# Nanobody design against a bacterial antitoxin

The target was a bacterial antitoxin.

Target sequence: MDTITYTAARASLADTMDRVVNDHEPVIITRSREQSVVMVSLDDYKAMEETAYLLRSPKSAQRLLRSIAQLESGGGQVRDLTE

Starting nanobody, numbered sequentially like the target: QVQLVESGGGLVQPGGSLRLSCAASGFIFARAAIGWYRQAPGKQRELVARFLMLYPTEYADSVKGRFTISGDNAKNTVYLQMNSLKPEDTAVYYCNAVGGTESDPSRIYSYWGQGTQVTVSS

Modelled complex:
């Protein structure tokens, strides 16, 4: 994850937001002290939350990962999760 | 096309180190939970470590302090640095990715790699 200064972010905010949103690349923005924030796409943030939620639940995680214990062909399997 | 490629396994002496790599092409890395699981002969597959950007990393209790998981968004790659290896770490290590893909970002998919063997001679 890239880190940029507050000054750099302020100087090119629109370009920074475009990269974060379009390239799915969160950035850390640092100030002079230990104050830092993360800029992340809203859609990416929501997707992160959904994935974390499903993996935190034992039954949902087990269902997501069950095809793993049955890996006979390699690669991956598509799962349709209803929550 | 979604593909997970593991590398970095091998034979190592106790106390040694290995670094595993998992390249997760086709996933939107910022949305994907990418983790390492291991399976020793006759045992069930268990979580070793999981990386999800912006979330605290997760570790199995048996590897805390010895293993470190990290991610590189630019390369769509997750690394597992394994230090102070023990014979009980011997297993096939599998990469798993869970999240949206570039072709279908709104659904959650789960994909597995083929595995890489780690052997710690006693």

All structures and effects described here come from computational prediction, not measurement.

## CDR1 and CDR3 contacts

Trial 1 made A30D+N96F in the nanobody. A30, in CDR1, lay against target H24 and P26, while N96, in CDR3, had no consistent partner. The pair was strongly disfavored by the calculation, and no reliable complex emerged. A charge beside target P26 or a bulky ring at binder position 96 could have been responsible.

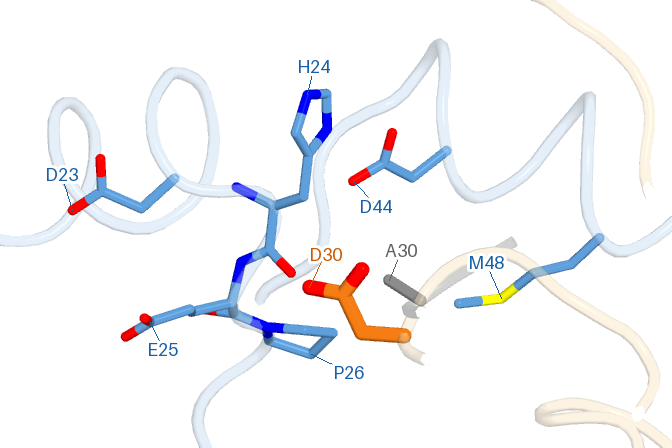
A30D overlaid on the starting pose near target H24 and P26, with the old side chain gray, the new one orange and target residues blue. Only one of the repeated predictions is pictured each time, with dashes for its possible hydrogen bonds; the text counts only contacts that most of the models share.

Trial 2 tested Y109V+S110I in CDR3. Y109 rested on V78 in the target's C-terminal tail, and S110 grazed target L64 and Q77 through R79. Computed binding fell sharply, leaving the docking uncertain. Two adjacent β-branched residues may have fitted poorly along the tail.

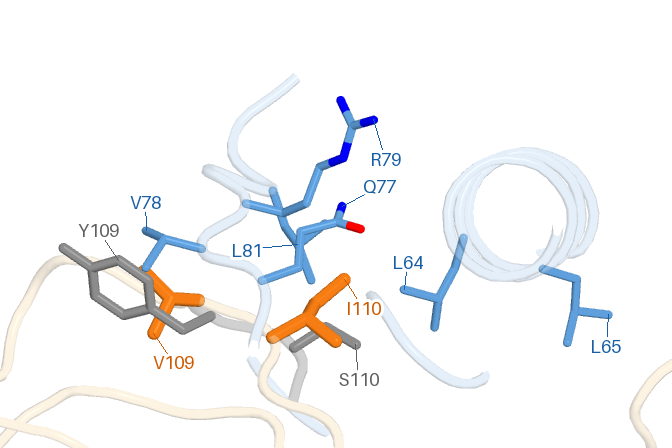
Y109V+S110I with target L64, V78, R79 and L81.

In trial 3, R31Y+V98W, CDR1 gave up an arginine that touched target A47 and formed a salt bridge with D44. V98, in CDR3, had contacted target L55. The variant was predicted to bind far worse and had no dependable placement. Losing the charge pair and crowding the target's helix with tryptophan were both plausible causes.

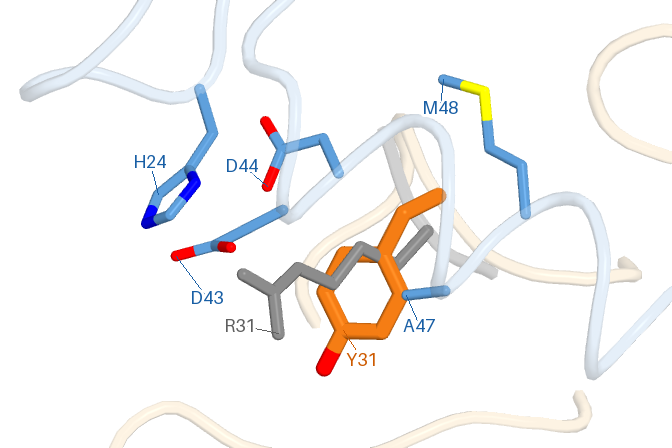
R31Y overlaid on the parent's pose, near target D44 and A47.

Trial 4 replaced two CDR3 tyrosines through Y109M+Y111S. Both had touched target V78, and Y111 also met G76. The change was predicted to be advantageous, and this design became the parent. M109 lay along target V78, R79 and D80, while S111 only brushed the tail. Binder N96 gained contact with target L64, and binder I108 with T82. A flexible chain and less bulk may have let CDR3 settle along the tail, though neither mutation was tested alone.

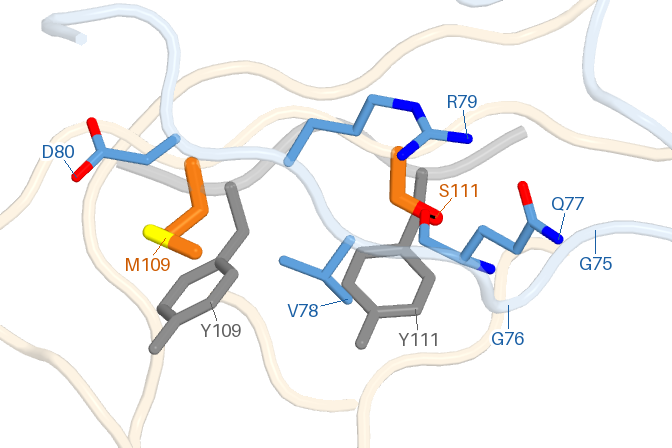
Y109M+Y111S beside target G76 through D80.

## CDR2 and the target's helices

Trial 5 combined Y55L+N96M. Y55, in CDR2, covered target M48 and A52, and N96 now touched target L64. This was predicted to be severely damaging, with no trustworthy binding geometry. Leucine may have been a poor substitute for a flat ring on the helix, or binder position 96 may have lacked room.

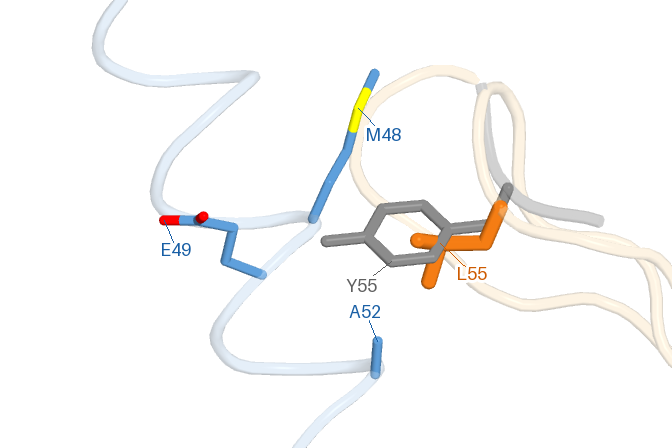
Y55L overlaid on the parent's pose, near target M48, E49 and A52.

Trial 6 made smaller changes, Y55F+V98I. Y55 sat on target M48 and A52, and V98 on target L55 and L81. The pair was predicted to be tolerated, with essentially no change, and the parent was kept. F55 retained the tyrosine's partners and added target Y45 and E49, suggesting that the hydroxyl was dispensable. I98 shifted to target L64 and L65, while binder I108 lost target L54. The gains and losses apparently balanced.

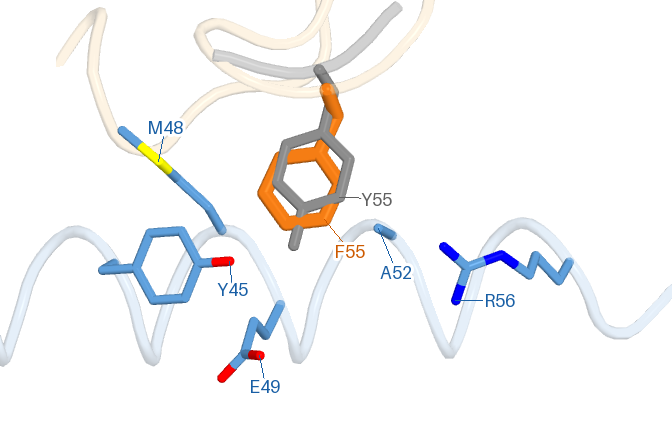
Y55F among target Y45, M48, E49 and A52.

Trial 7 removed two binder arginines with R31F+R50Q. R31 had contacted target D43, D44 and A47, including the salt bridge to D44, and R50 in CDR2 leaned on target L55. Computed binding went down steeply. F31 found target P26, V40, D44 and M48 but could form no salt bridge, and Q50 hardly reached L55. The new hydrophobic contacts probably could not repay what the arginines had supplied.

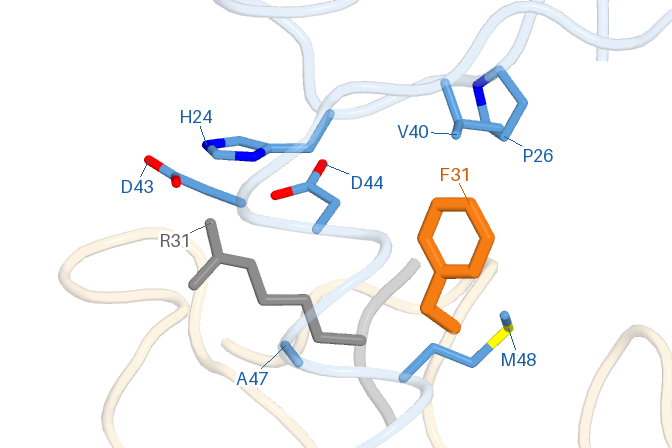
R31F with target P26, V40, D44 and M48.

## The acidic patch and the helix-to-tail region

Trial 8 introduced R31I+S111L, replacing the binder's partner for target D44 and a serine that skimmed target G76 through V78. The calculation heavily disfavored it and found no convincing pose. Like tyrosine and phenylalanine, isoleucine offered the acidic patch no positive charge, although the leucine may have contributed too.

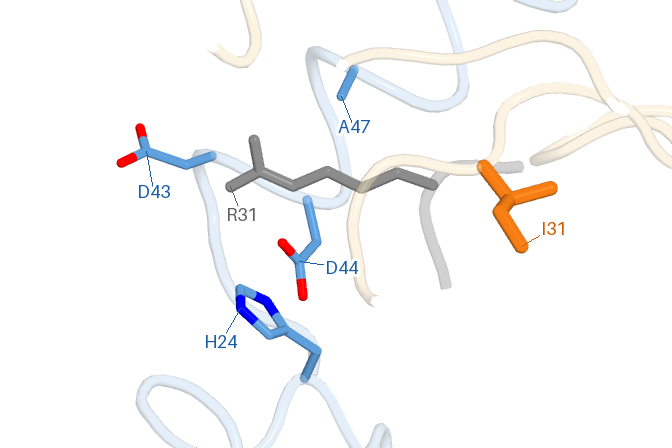
R31I overlaid on the parent's pose, near target D43, D44 and A47.

Trial 9 was L52V+N96R. L52, in CDR2, touched target A52, and N96 touched target L64. Much worse binding was predicted, without a settled arrangement of the chains. Valine may have been too short to reach the helix, and arginine put a charge near a hydrophobic surface. Every larger residue tried at binder position 96 had fared badly, always alongside another mutation.

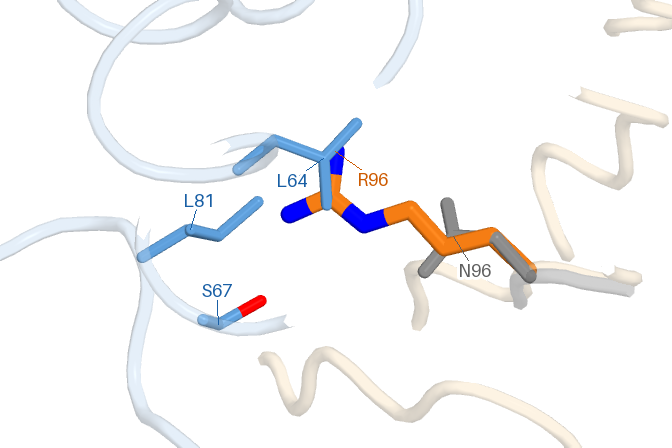
N96R overlaid on the parent's pose, near target L64, S67 and L81.

Trial 10 paired L52F+S110M. Binder L52 had only target A52 as a partner, while S110 touched target L81 and shared a backbone hydrogen bond with R79. The calculation favored this variant, which became the new parent. F52 spread across target M48, T51 and A52. M110 kept the backbone bond and contacted target L64, R79 and L81, bridging helix and tail. Binder I108 also gained a backbone hydrogen bond to target T82. Both mutations plausibly covered more hydrophobic surface, but their contributions could not be separated.

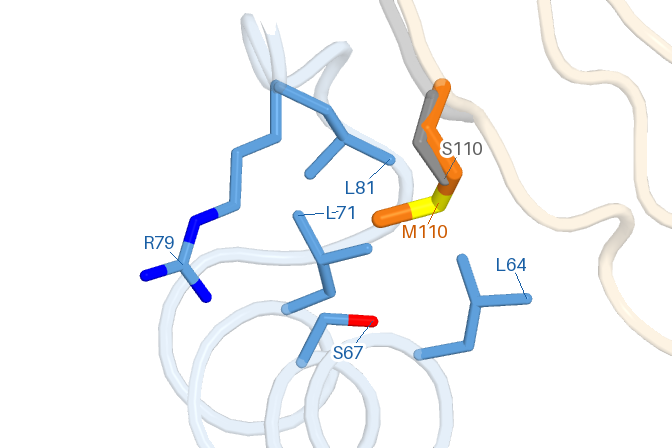
S110M among target L64, R79 and L81.

## CDR3 along the tail

Trial 11 applied M109Y+M110D to the binder's adjacent methionines. M109 touched target V78 and D80, and M110 lay against target L64, R79 and L81. Computed binding went down. Y109 contacted target V78 through D80, and D110 kept the backbone bond to R79 along with both leucine contacts. Since little contact was lost, the cost may have come from placing a carboxylate between leucines.

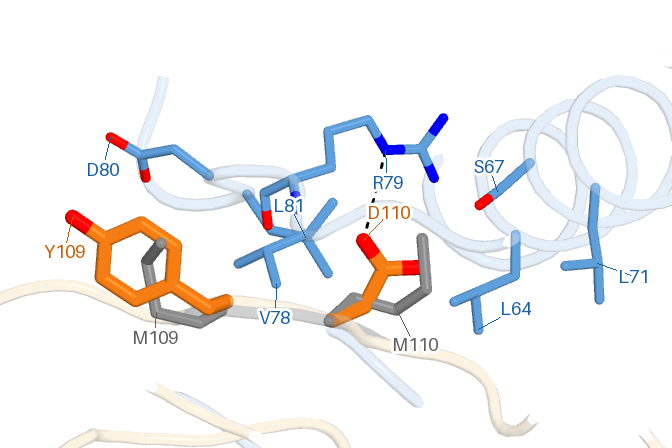
M109Y+M110D with target L64 and V78 through L81.

Trial 12, M109Y+M110N, replaced the same methionines along the target's tail, this time with an uncharged polar residue at 110. It was predicted to bind worse than the parent. N110 touched target L64 and hydrogen-bonded to S67 but lost R79 and L81, and Y109 made only glancing contact. Binder I108 lost its bond to target T82. Charge alone therefore seemed unlikely to explain both results. Position 110 may have needed a nonpolar chain, though the shared tyrosine could also have been costly.

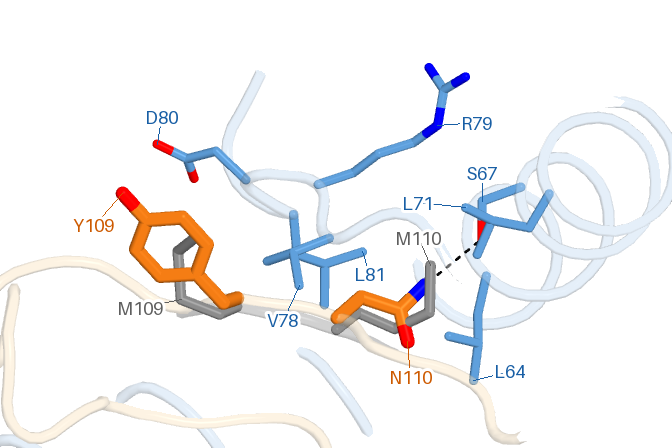
M109Y+M110N with target L64, S67 and V78 through L81.

## The target's N-terminal half and tail

Trial 13 made A30H+F52M. Binder A30 nestled against target H24 and P26, and F52 covered target M48, T51 and A52. The predicted damage was large. H30 hydrogen-bonded to target H24 and D44 but left P26, while M52 kept M48 and T51 but lost A52. Binder I28 and M53 lost target H24 and M1, respectively. The histidine may have displaced neighboring contacts, or methionine may have covered the helix less well than the ring.

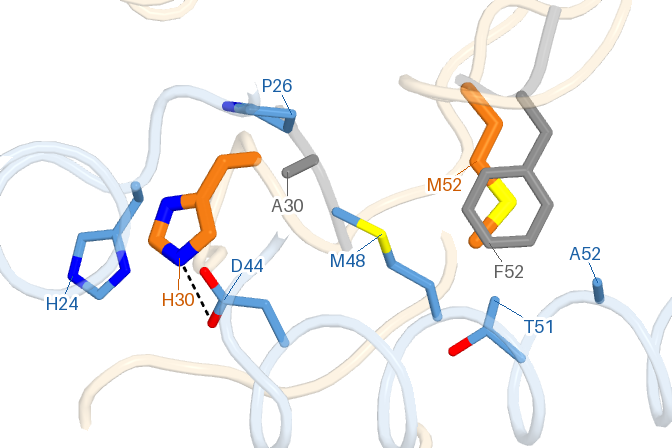
A30H+F52M with target H24, P26, D44, M48, T51 and A52.

Trial 14 tested I28T+L54P. I28, in CDR1, touched target H24, and the binder's L54, in CDR2, sat in a hydrophobic cluster of target M1, V38, V40 and M48. Computed binding dropped greatly, and no credible complex was obtained. Proline probably filled the cluster poorly and may have distorted CDR2, while threonine reduced the nonpolar surface available to target H24.

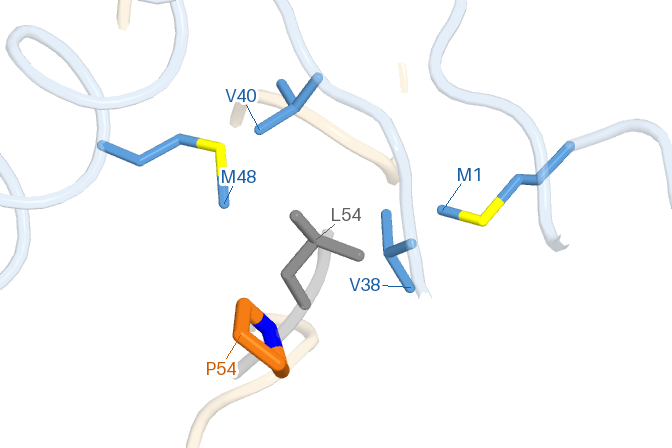
L54P with target M1, V38, V40 and M48.

Trial 15, R31Q+R107S, altered two salt bridges, from binder R31 to target D44 and from R107, in CDR3, to target D80. R107 also touched target T82. The variant was disfavored by the calculation. Q31 hydrogen-bonded to D44 and still met A47, but S107 scarcely reached the tail. The drop was milder than with the hydrophobic replacements of R31, perhaps because glutamine preserved a polar link, although the accompanying mutations differed.

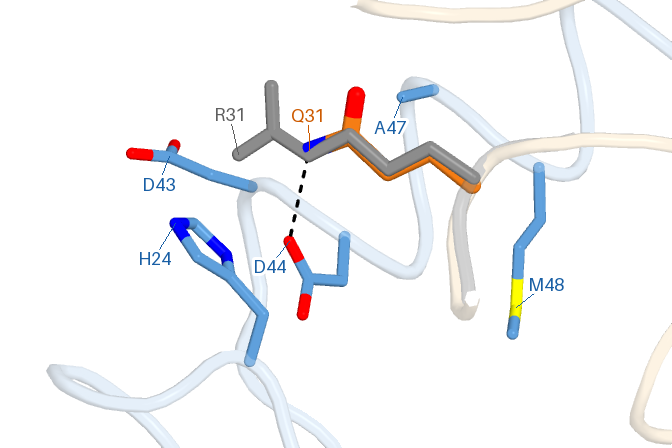
R31Q beside target D43, D44 and A47.

Trial 16 combined L54R+S111H. The binder's L54 occupied the cluster of target M1, V38, V40 and M48, and S111 lightly touched the target's tail. Predicted binding was far worse, and the pose could not be established. Burying arginine among nonpolar side chains was a likely cause, though a role for the histidine could not be excluded.

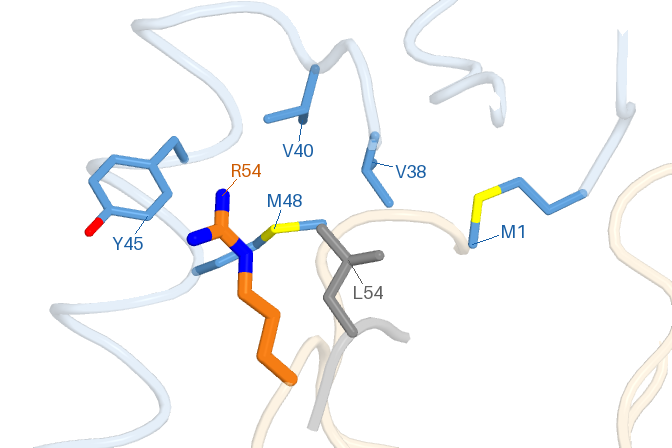
L54R overlaid on the parent's pose, near target M1, V38, V40 and M48.

## The resulting interface

The best design came from trial 10 and carried L52F+Y109M+S110M+Y111S. It was predicted to bind far better than the starting nanobody, with a confidently modelled interface.

Final sequence: QVQLVESGGGLVQPGGSLRLSCAASGFIFARAAIGWYRQAPGKQRELVARFFMLYPTEYADSVKGRFTISGDNAKNTVYLQMNSLKPEDTAVYYCNAVGGTESDPSRIMMSWGQGTQVTVSS

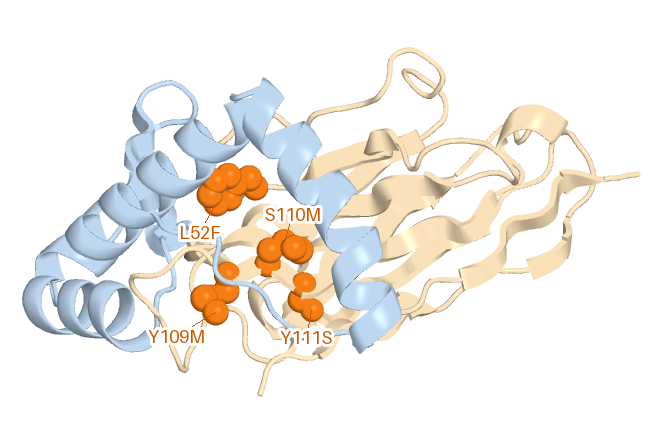
The final complex, with the target pale blue, the binder pale orange and side chains that differ from the start as orange spheres.

Because mutations always came in pairs, preferences at single positions remained inferences. In CDR2, the predictions favored leucine at binder position 54 for the cluster of target M1, V38, V40 and M48, and aromatic rings at 52 and 55 over the helix bearing M48 and A52. Arginines at binder positions 31 and 107 complemented target D44 and D80, and small A30 fitted beside target H24 and P26.

Along the target's tail, the predictions favored methionines at binder positions 109 and 110, together with serine at 111. M109 covered target V78, M110 reached target L64 and L81, and the CDR3 backbone hydrogen-bonded to target R79, L81 and T82. Binder R50 and V98 against target L55, and framework W112 against target L64, I68 and L71, extended the interface.

The predictions argued against removing the binder's salt bridges, enlarging positions 30 or 96, putting proline or arginine at 54, and placing aspartate or asparagine at 110. Extra contacts alone were not enough: the favored designs matched nonpolar patches with nonpolar side chains while keeping the charge pairs and backbone hydrogen bonds intact.